Antibody design against a DPANN plasmid stabilization protein

The target was a plasmid stabilization protein from the DPANN group of archaea, possibly a single domain of a larger protein. Its site spanned the N-terminus, an adjoining strand and a helical surface where acidic residues and lysines surround a few hydrophobic side chains.

Target sequence: MYEIFLQPPAEHFIKNLIKEKQKKILDKIEELSENPQKGHELLGRLKGLRSLRIDTYRVIYKIKSAKLIVYVLSVGNRGNVYSKNIQNP

The binder was an antibody Fv, which began as: VH: EVQLQQSGAELVKPGASVKLSCTSSGFDFTKNPIQWVKQRPEEGLEWIGRIAPKFLYIKYDPKFQGKATITVDTSSNTAYLQLNSLTSEDTALYYCTRGRDGRPYIFAYWGQGTLVTVSA VL: DIQMTQSPASLSASVGETVTITCRASGNINNRVSWFQQKQGKSPQLLVYSASNLVDGVPSRFSGSGSGTQYSLKINSLQPEDFGTYYCQHISTYLVTFGGGTKLEIK

A model of the two together, with the target as the first chain:
Amino acid sequence: MYEIFLQPPAEHFIKNLIKEKQKKILDKIEELSENPQKGHELLGRLKGLRSLRIDTYRVIYKIKSAKLIVYVLSVGNRGNVYSKNIQNP
Amino acid sequence: EVQLQQSGAELVKPGASVKLSCTSSGFDFTKNPIQWVKQRPEEGLEWIGRIAPKFLYIKYDPKFQGKATITVDTSSNTAYLQLNSLTSEDTALYYCTRGRDGRPYIFAYWGQGTLVTVSA
Amino acid sequence: DIQMTQSPASLSASVGETVTITCRASGNINNRVSWFQQKQGKSPQLLVYSASNLVDGVPSRFSGSGSGTQYSLKINSLQPEDFGTYYCQHISTYLVTFGGGTKLEIK
Repeated sequence: MYEIFLQPPAEHFIKNLIKEKQKKILDKIEELSENPQKGHELLGRLKGLRSLRIDTYRVIYKIKSAKLIVYVLSVGNRGNVYSKNIQNP
Repeated sequence: EVQLQQSGAELVKPGASVKLSCTSSGFDFTKNPIQWVKQRPEEGLEWIGRIAPKFLYIKYDPKFQGKATITVDTSSNTAYLQLNSLTSEDTALYYCTRGRDGRPYIFAYWGQGTLVTVSA
Repeated sequence: DIQMTQSPASLSASVGETVTITCRASGNINNRVSWFQQKQGKSPQLLVYSASNLVDGVPSRFSGSGSGTQYSLKINSLQPEDFGTYYCQHISTYLVTFGGGTKLEIK
């Protein structure tokens, strides 16, 4: 199983949600530990990253297959998550 | 050195509740889920559930939903297992366990176990 | 949901023998298998994770193998301290499931 690391932008976004929405998002993020390929690949300046869809939210993440790590870089609303400066570890 | 210290044995009556504790030392308590495991005499091991202390993210085996309640106190590095409406089926040894850095889902460190005896 | 069938339920062997304990899953579990040793009156101890990764400090006479639905724990050159009960475990994001256990008795 892949280890999931939430980066600070993703943590901060999730922390500000009501508990019901936090759980919905965390359940879907945890599925990436078994199936990291679940989100679709991104193009352009976000090439090499993936997006997982959860209702109106999007989870931007990167797979490190050699280390069995998923970095969750950002979580946000679909209308603005792709326009953020996303730090790639 | 990583250690998980569990509370002492409990003798309780049917219908009562009990709350068991598991105190962690030697690692960042919030970094890995704390898992709970039941072992009845002459029976195997059963997973009860886990809590990830960050966000208080909890999962239960469906068989323990409503029977067990898992909580944490991050200020004391302690996880708790509460068992409700006790019956003889709940007489068992209860373990807490957790993973290592980099492998949070493996059961690398175990507490010594807490024996719960449900007797009329 | 995945069922884990562990065999044999009990096993007697002499010091120096090689023994194999098997665990079969009801579906493909993608090497998400751990093996534990539990000695009488003690907590379980992790031996192997991810089907074949030996935990640091566990003797090299222990090895895990398998893929898909069939997994094994092998103990070469059995020692007196190896007696006890062995469990396989499957881990998923939904559930953690243990096999029924194998009691290993040394002749």

Residues prefixed H: or L: belong to the antibody's heavy or light chain, and unprefixed residues belong to the target. Numbering is sequential along each chain and follows no antibody scheme. All structures, and every verdict on whether a swap strengthened, weakened or preserved binding, came from computation rather than measurement.

In the starting model, CDR-H2 lay against the helices, CDR-H3 reached the N-terminal residues, and the light chain sat around Glu34. Each candidate was built on the working design, meaning the best one so far, and compared with it.

The first candidate carried L:S92K, and predicted binding was essentially unchanged. L:Ser92, in CDR-L3, only grazed Met1 and Glu34, and the lysine did no more, forming no salt bridge despite the nearby acid. Elsewhere, H:Lys59 picked up a salt bridge to Asp27, with no evident benefit. The starting antibody remained the working design.

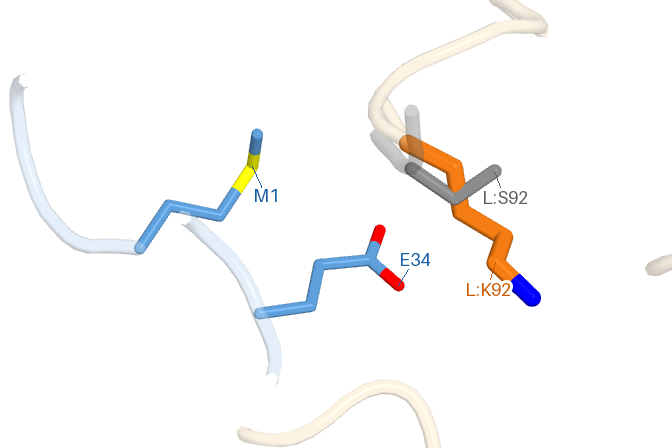
L:S92K beside Met1 and Glu34, with the old side chain in gray, the new one in orange and target residues in blue. In every panel, a dashed line is a polar contact in that particular model; some don't hold up in repeat predictions, and the text doesn't count them.

With H:L56D, predicted binding was stronger. This CDR-H2 position brushed Lys19 both as leucine and as aspartate, so the contacts did not explain the gain. Replacing a largely unused greasy side chain with a negative charge near a lysine may have been favorable even without a direct salt bridge. The swap entered the working design.

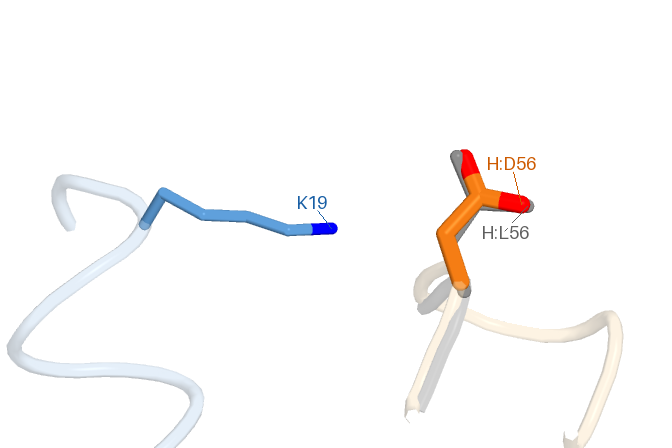
H:L56D near the target's Lys19.

L:T93K ranked worse. In CDR-L3, L:Thr93 packed against Glu30 and Glu34 and hydrogen-bonded to Glu34 through its backbone. Lysine kept these contacts and reached Glu31, and the bridge from H:Lys59 to Asp27 appeared again. However, CDR-H3 loosened: H:Pro104 came away from Glu3, and H:Tyr105 lost both its packing on Met1 and its hydrogen bond to Glu30. The longer side chain may have shifted the fit at the heavy chain's expense, without finding a salt bridge of its own. Threonine stayed.

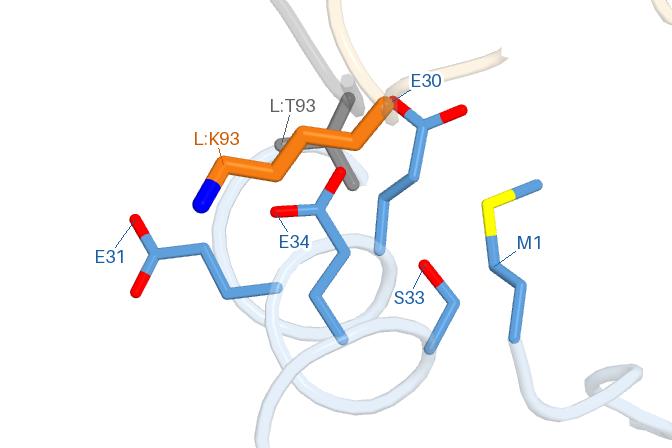
L:T93K with Met1, Glu30, Glu31, Ser33 and Glu34.

The candidate with H:P104S outperformed the working design in silico. The CDR-H3 proline had simply rested against Glu3, on the target's strand, whereas serine hydrogen-bonded to it through both backbone and side chain. Proline has neither a backbone NH nor a hydroxyl to offer a glutamate, which plausibly accounts for the difference. The neighboring H:Tyr105 also gained packing and a hydrogen bond with Ser33, and H:Tyr57 gained a hydrogen bond to the backbone of Leu26. Serine was carried forward.

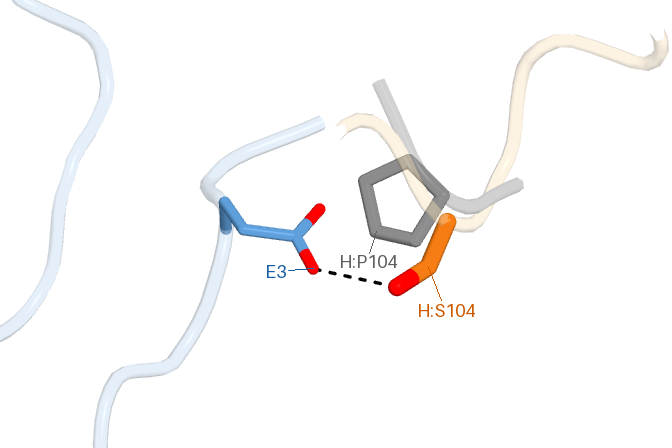
H:P104S next to Glu3.

L:R32W left predicted binding about where it was. L:Arg32, in CDR-L1, packed on Met1 and Glu34 and formed a salt bridge with the latter. Tryptophan preserved the packing but gave up the charge pair. Either that pair contributed little, or the broad ring made up for it. The swap was not adopted.

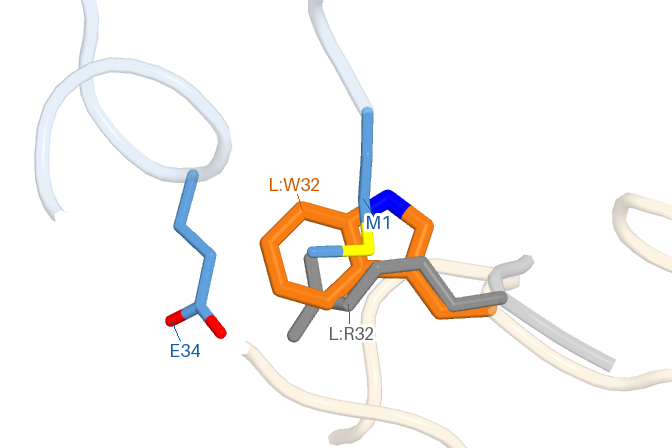
L:R32W against Met1 and Glu34.

H:Y57V was expected to hurt binding badly. The CDR-H2 tyrosine lay across Leu26 and Asp27, hydrogen-bonding to the backbone of both and to the side chains of Asp27 and Glu30. Valine retained only the packing on Leu26, and in the light chain L:Thr93 lost its backbone hydrogen bond to Glu34. This stretch of helix seemed to need the reach and polarity of tyrosine, which a short hydrophobic branch cannot supply. The working design kept H:Tyr57.

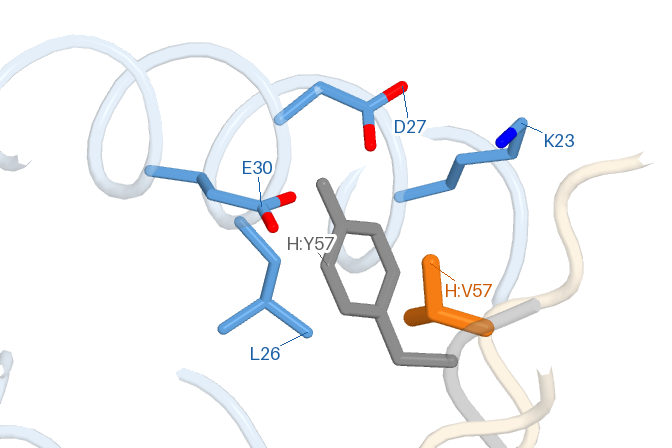
H:Y57V with Lys23, Leu26, Asp27 and Glu30.

The next candidate combined H:R50Y, H:F55W and H:S104H, and it ranked far worse. In the working design, H:Arg50 of CDR-H2 paired with Glu30, H:Phe55 in the same loop nestled among Glu11, Ile14, Lys15 and Leu26, and H:Ser104 held Glu3. The variant could not be placed reliably on the target, so there were no new contacts to read. A lost charge or crowding by the larger rings could have been responsible, but no single swap could be blamed. All three were discarded.

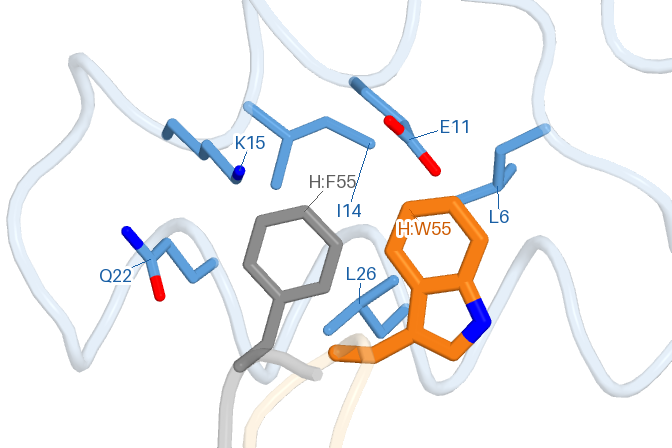
H:F55W, with the variant laid onto the earlier design's pose, among Leu6, Glu11, Ile14, Lys15, Gln22 and Leu26.

L:R32F made no appreciable difference to predicted binding. Like tryptophan, phenylalanine packed on Met1 and Glu34 without the arginine's salt bridge. Two different rings had now stood in for arginine, suggesting that a sizable side chain covering this spot was enough and that the charge was dispensable. With nothing gained, L:Arg32 remained.

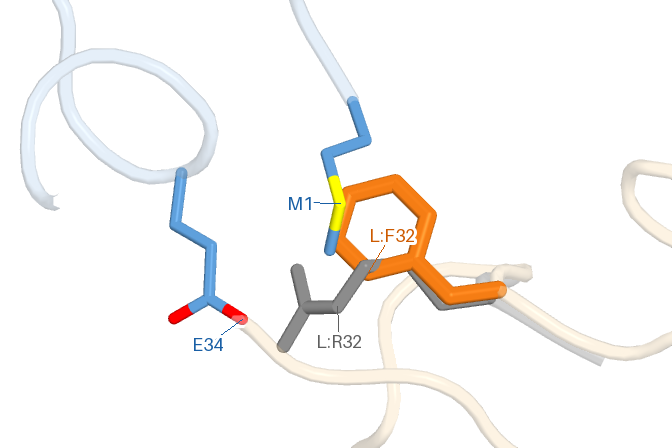
L:R32F against Met1 and Glu34.

Predicted binding was much weaker with H:F55Q. The phenylalanine had covered the hydrophobic Ile14 and Leu26 and also packed against Glu11 and Lys15, whose side chains have nonpolar stems. With glutamine, the antibody settled into a different pose, in which the new residue touched Phe5 instead. The ring probably anchored CDR-H2 on this patch in a way that a flexible polar amide could not. Phenylalanine was retained.

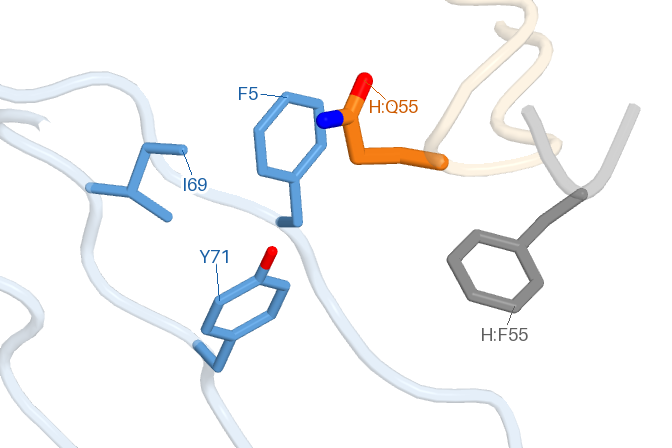
H:F55Q, with the old binder laid onto the new pose, near Phe5, Ile69 and Tyr71.

H:R50V also underperformed by a wide margin in silico. It removed the salt bridge from H:Arg50 to Glu30, and the modelling no longer arrived at a trustworthy binding orientation. Because this swap came alone, it showed that the position mattered in its own right. Glu30 was also approached by H:Tyr57, H:Lys59 and H:Tyr105, so the arginine may have balanced a charge enclosed within the interface. The swap was dropped.

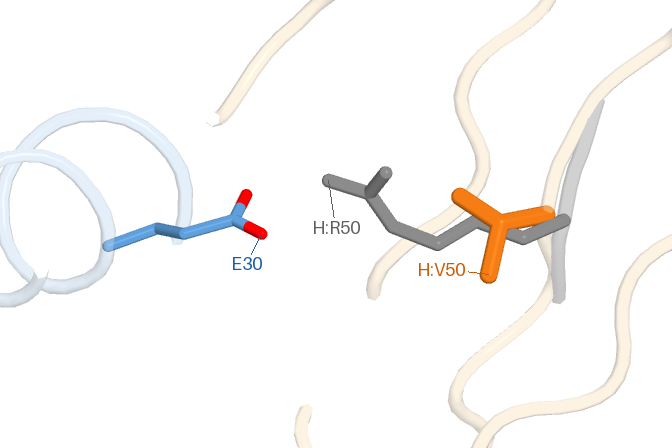
H:R50V, with the variant laid onto the earlier design's pose, facing Glu30.

Together, H:S104K, H:Y105L and L:S92Y sharply reduced predicted binding. H:Lys104 kept the backbone hydrogen bond to Glu3 but not the one made by serine's hydroxyl. H:Leu105 still packed on Met1, yet lost the tyrosine's packing on Ser33 and its hydrogen bonds to Glu30 and Ser33. In the light chain, L:Tyr92 now packed on Glu34 and L:Tyr94 on Glu30, while L:Arg32 lost its packing on Glu34 and L:Thr93 its side-chain hydrogen bond to that residue. H:Lys59 again bridged to Asp27. Trading hydrogen bonds for packing seemed a poor bargain on this acidic surface, though the cost could not be divided among the swaps. None was kept.

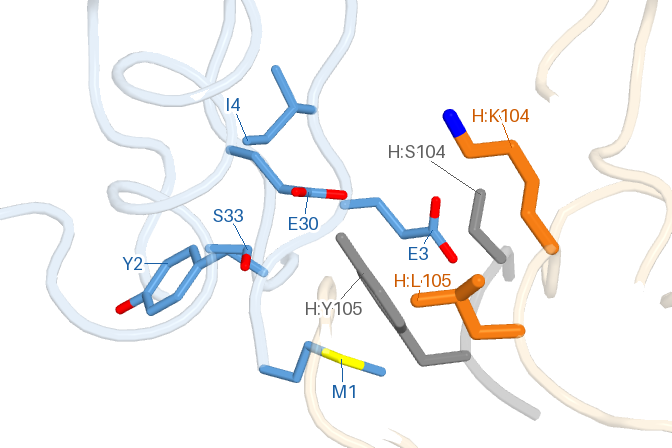
H:Y105L and H:S104K with Met1, Tyr2, Glu3, Ile4, Glu30 and Ser33.

A candidate bearing H:R50S, H:F55L and H:Y57T ranked far below the working design. Smaller side chains replaced the arginine paired with Glu30, the ring over Ile14 and Leu26, and the tyrosine bonded to Asp27 and Glu30. No dependable model of the complex emerged. The result agreed with the single swaps at these CDR-H2 positions, although it could not say whether leucine alone might have served at H:55. The working design stood.

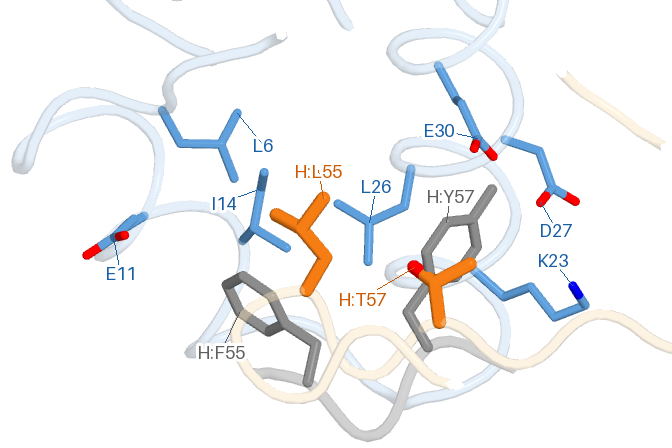
H:F55L and H:Y57T, with the variant laid onto the earlier design's pose, near Leu6, Glu11, Ile14, Lys23, Leu26, Asp27 and Glu30.

For H:F55R, H:S104N and L:T93N in combination, predicted binding fell steeply. These swaps replaced the ring on the hydrophobic patch, the serine at Glu3 and the threonine bonded to Glu34, and the antibody's position on the target became uncertain. Given the glutamine result, a charged residue at H:55 was a reasonable suspect, but the two asparagines were not tested separately. This set was left behind.

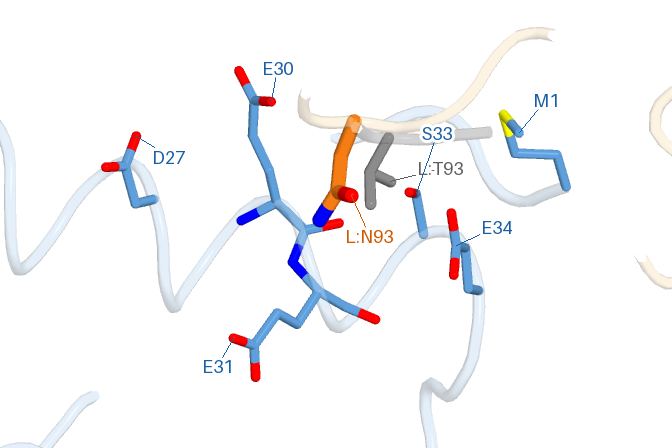
L:T93N with Met1, Asp27, Glu30, Glu31, Ser33 and Glu34.

The combination of H:I58T, L:N30R and L:Y94K improved predicted binding. H:Ile58, in CDR-H2, had only skimmed Lys23, whereas threonine made a backbone hydrogen bond to it. The adjacent H:Lys59 bridged to Asp27, though that contact had also appeared in candidates that ranked no better. Neither L:30 in CDR-L1 nor L:94 in CDR-L3 held a consistent target contact before or after. Their added positive charge might have complemented the acidic surface from a distance, but the credit belonged to the group. All three swaps joined the working design.

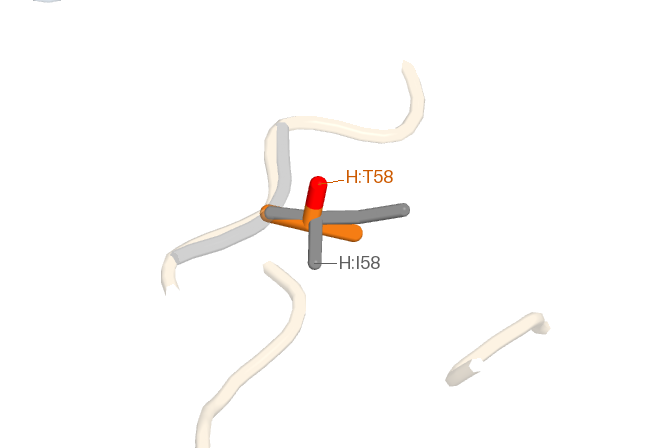
H:I58T, with no target residue close enough to be drawn.

H:R103K ranked about level with the working design. Arginine and lysine at this CDR-H3 position each made only glancing contact with Glu3. H:Tyr105 lost its hydrogen bond to Ser33 at no clear cost, hinting that this bond was not critical. Arginine was left in place.

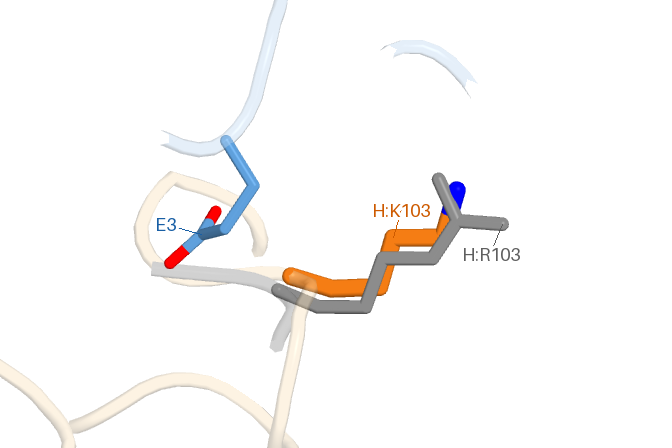
H:R103K near Glu3.

The best design overall therefore carried H:L56D, H:I58T, H:P104S, L:N30R and L:Y94K. It ranked far better than the starting antibody, and its interface was modelled with confidence.

Final sequence: VH: EVQLQQSGAELVKPGASVKLSCTSSGFDFTKNPIQWVKQRPEEGLEWIGRIAPKFDYTKYDPKFQGKATITVDTSSNTAYLQLNSLTSEDTALYYCTRGRDGRSYIFAYWGQGTLVTVSA VL: DIQMTQSPASLSASVGETVTITCRASGNIRNRVSWFQQKQGKSPQLLVYSASNLVDGVPSRFSGSGSGTQYSLKINSLQPEDFGTYYCQHISTKLVTFGGGTKLEIK

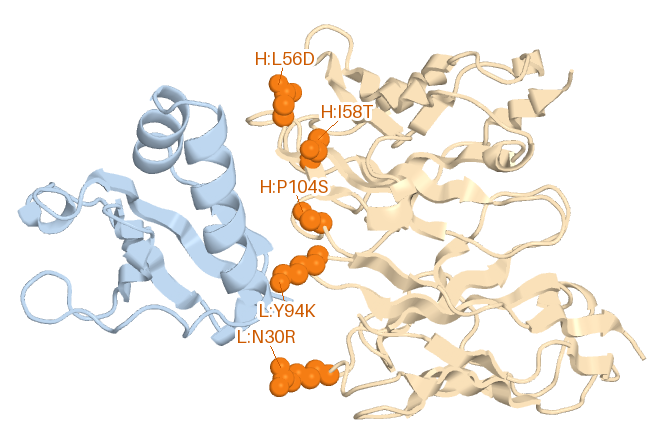
The whole final complex, with the target in pale blue, the binder in pale orange and the side chains that differ from the start as orange spheres.

Against this target, the predictions favored an interface carried by CDR-H2: a long positive side chain at H:50 for Glu30, a hydrophobic ring at H:55 over Ile14 and Leu26, and a tyrosine at H:57 to pack on the helix and hydrogen-bond to Asp27 and Glu30. H:Lys54 and H:Lys59 added salt bridges and H:Tyr105 linked Met1, Glu30 and Ser33, though none was varied alone. A small hydrogen-bond donor suited H:104 opposite Glu3, aspartate was preferred to leucine at H:56, and threonine to lysine at L:93. L:32 accepted arginine or an aromatic ring, and lysine was neutral at L:92 and H:103. The predictions argued against shrinking H:Arg50 or H:Tyr57, making H:55 polar, or assuming that a lysine would help merely because a glutamate lay nearby.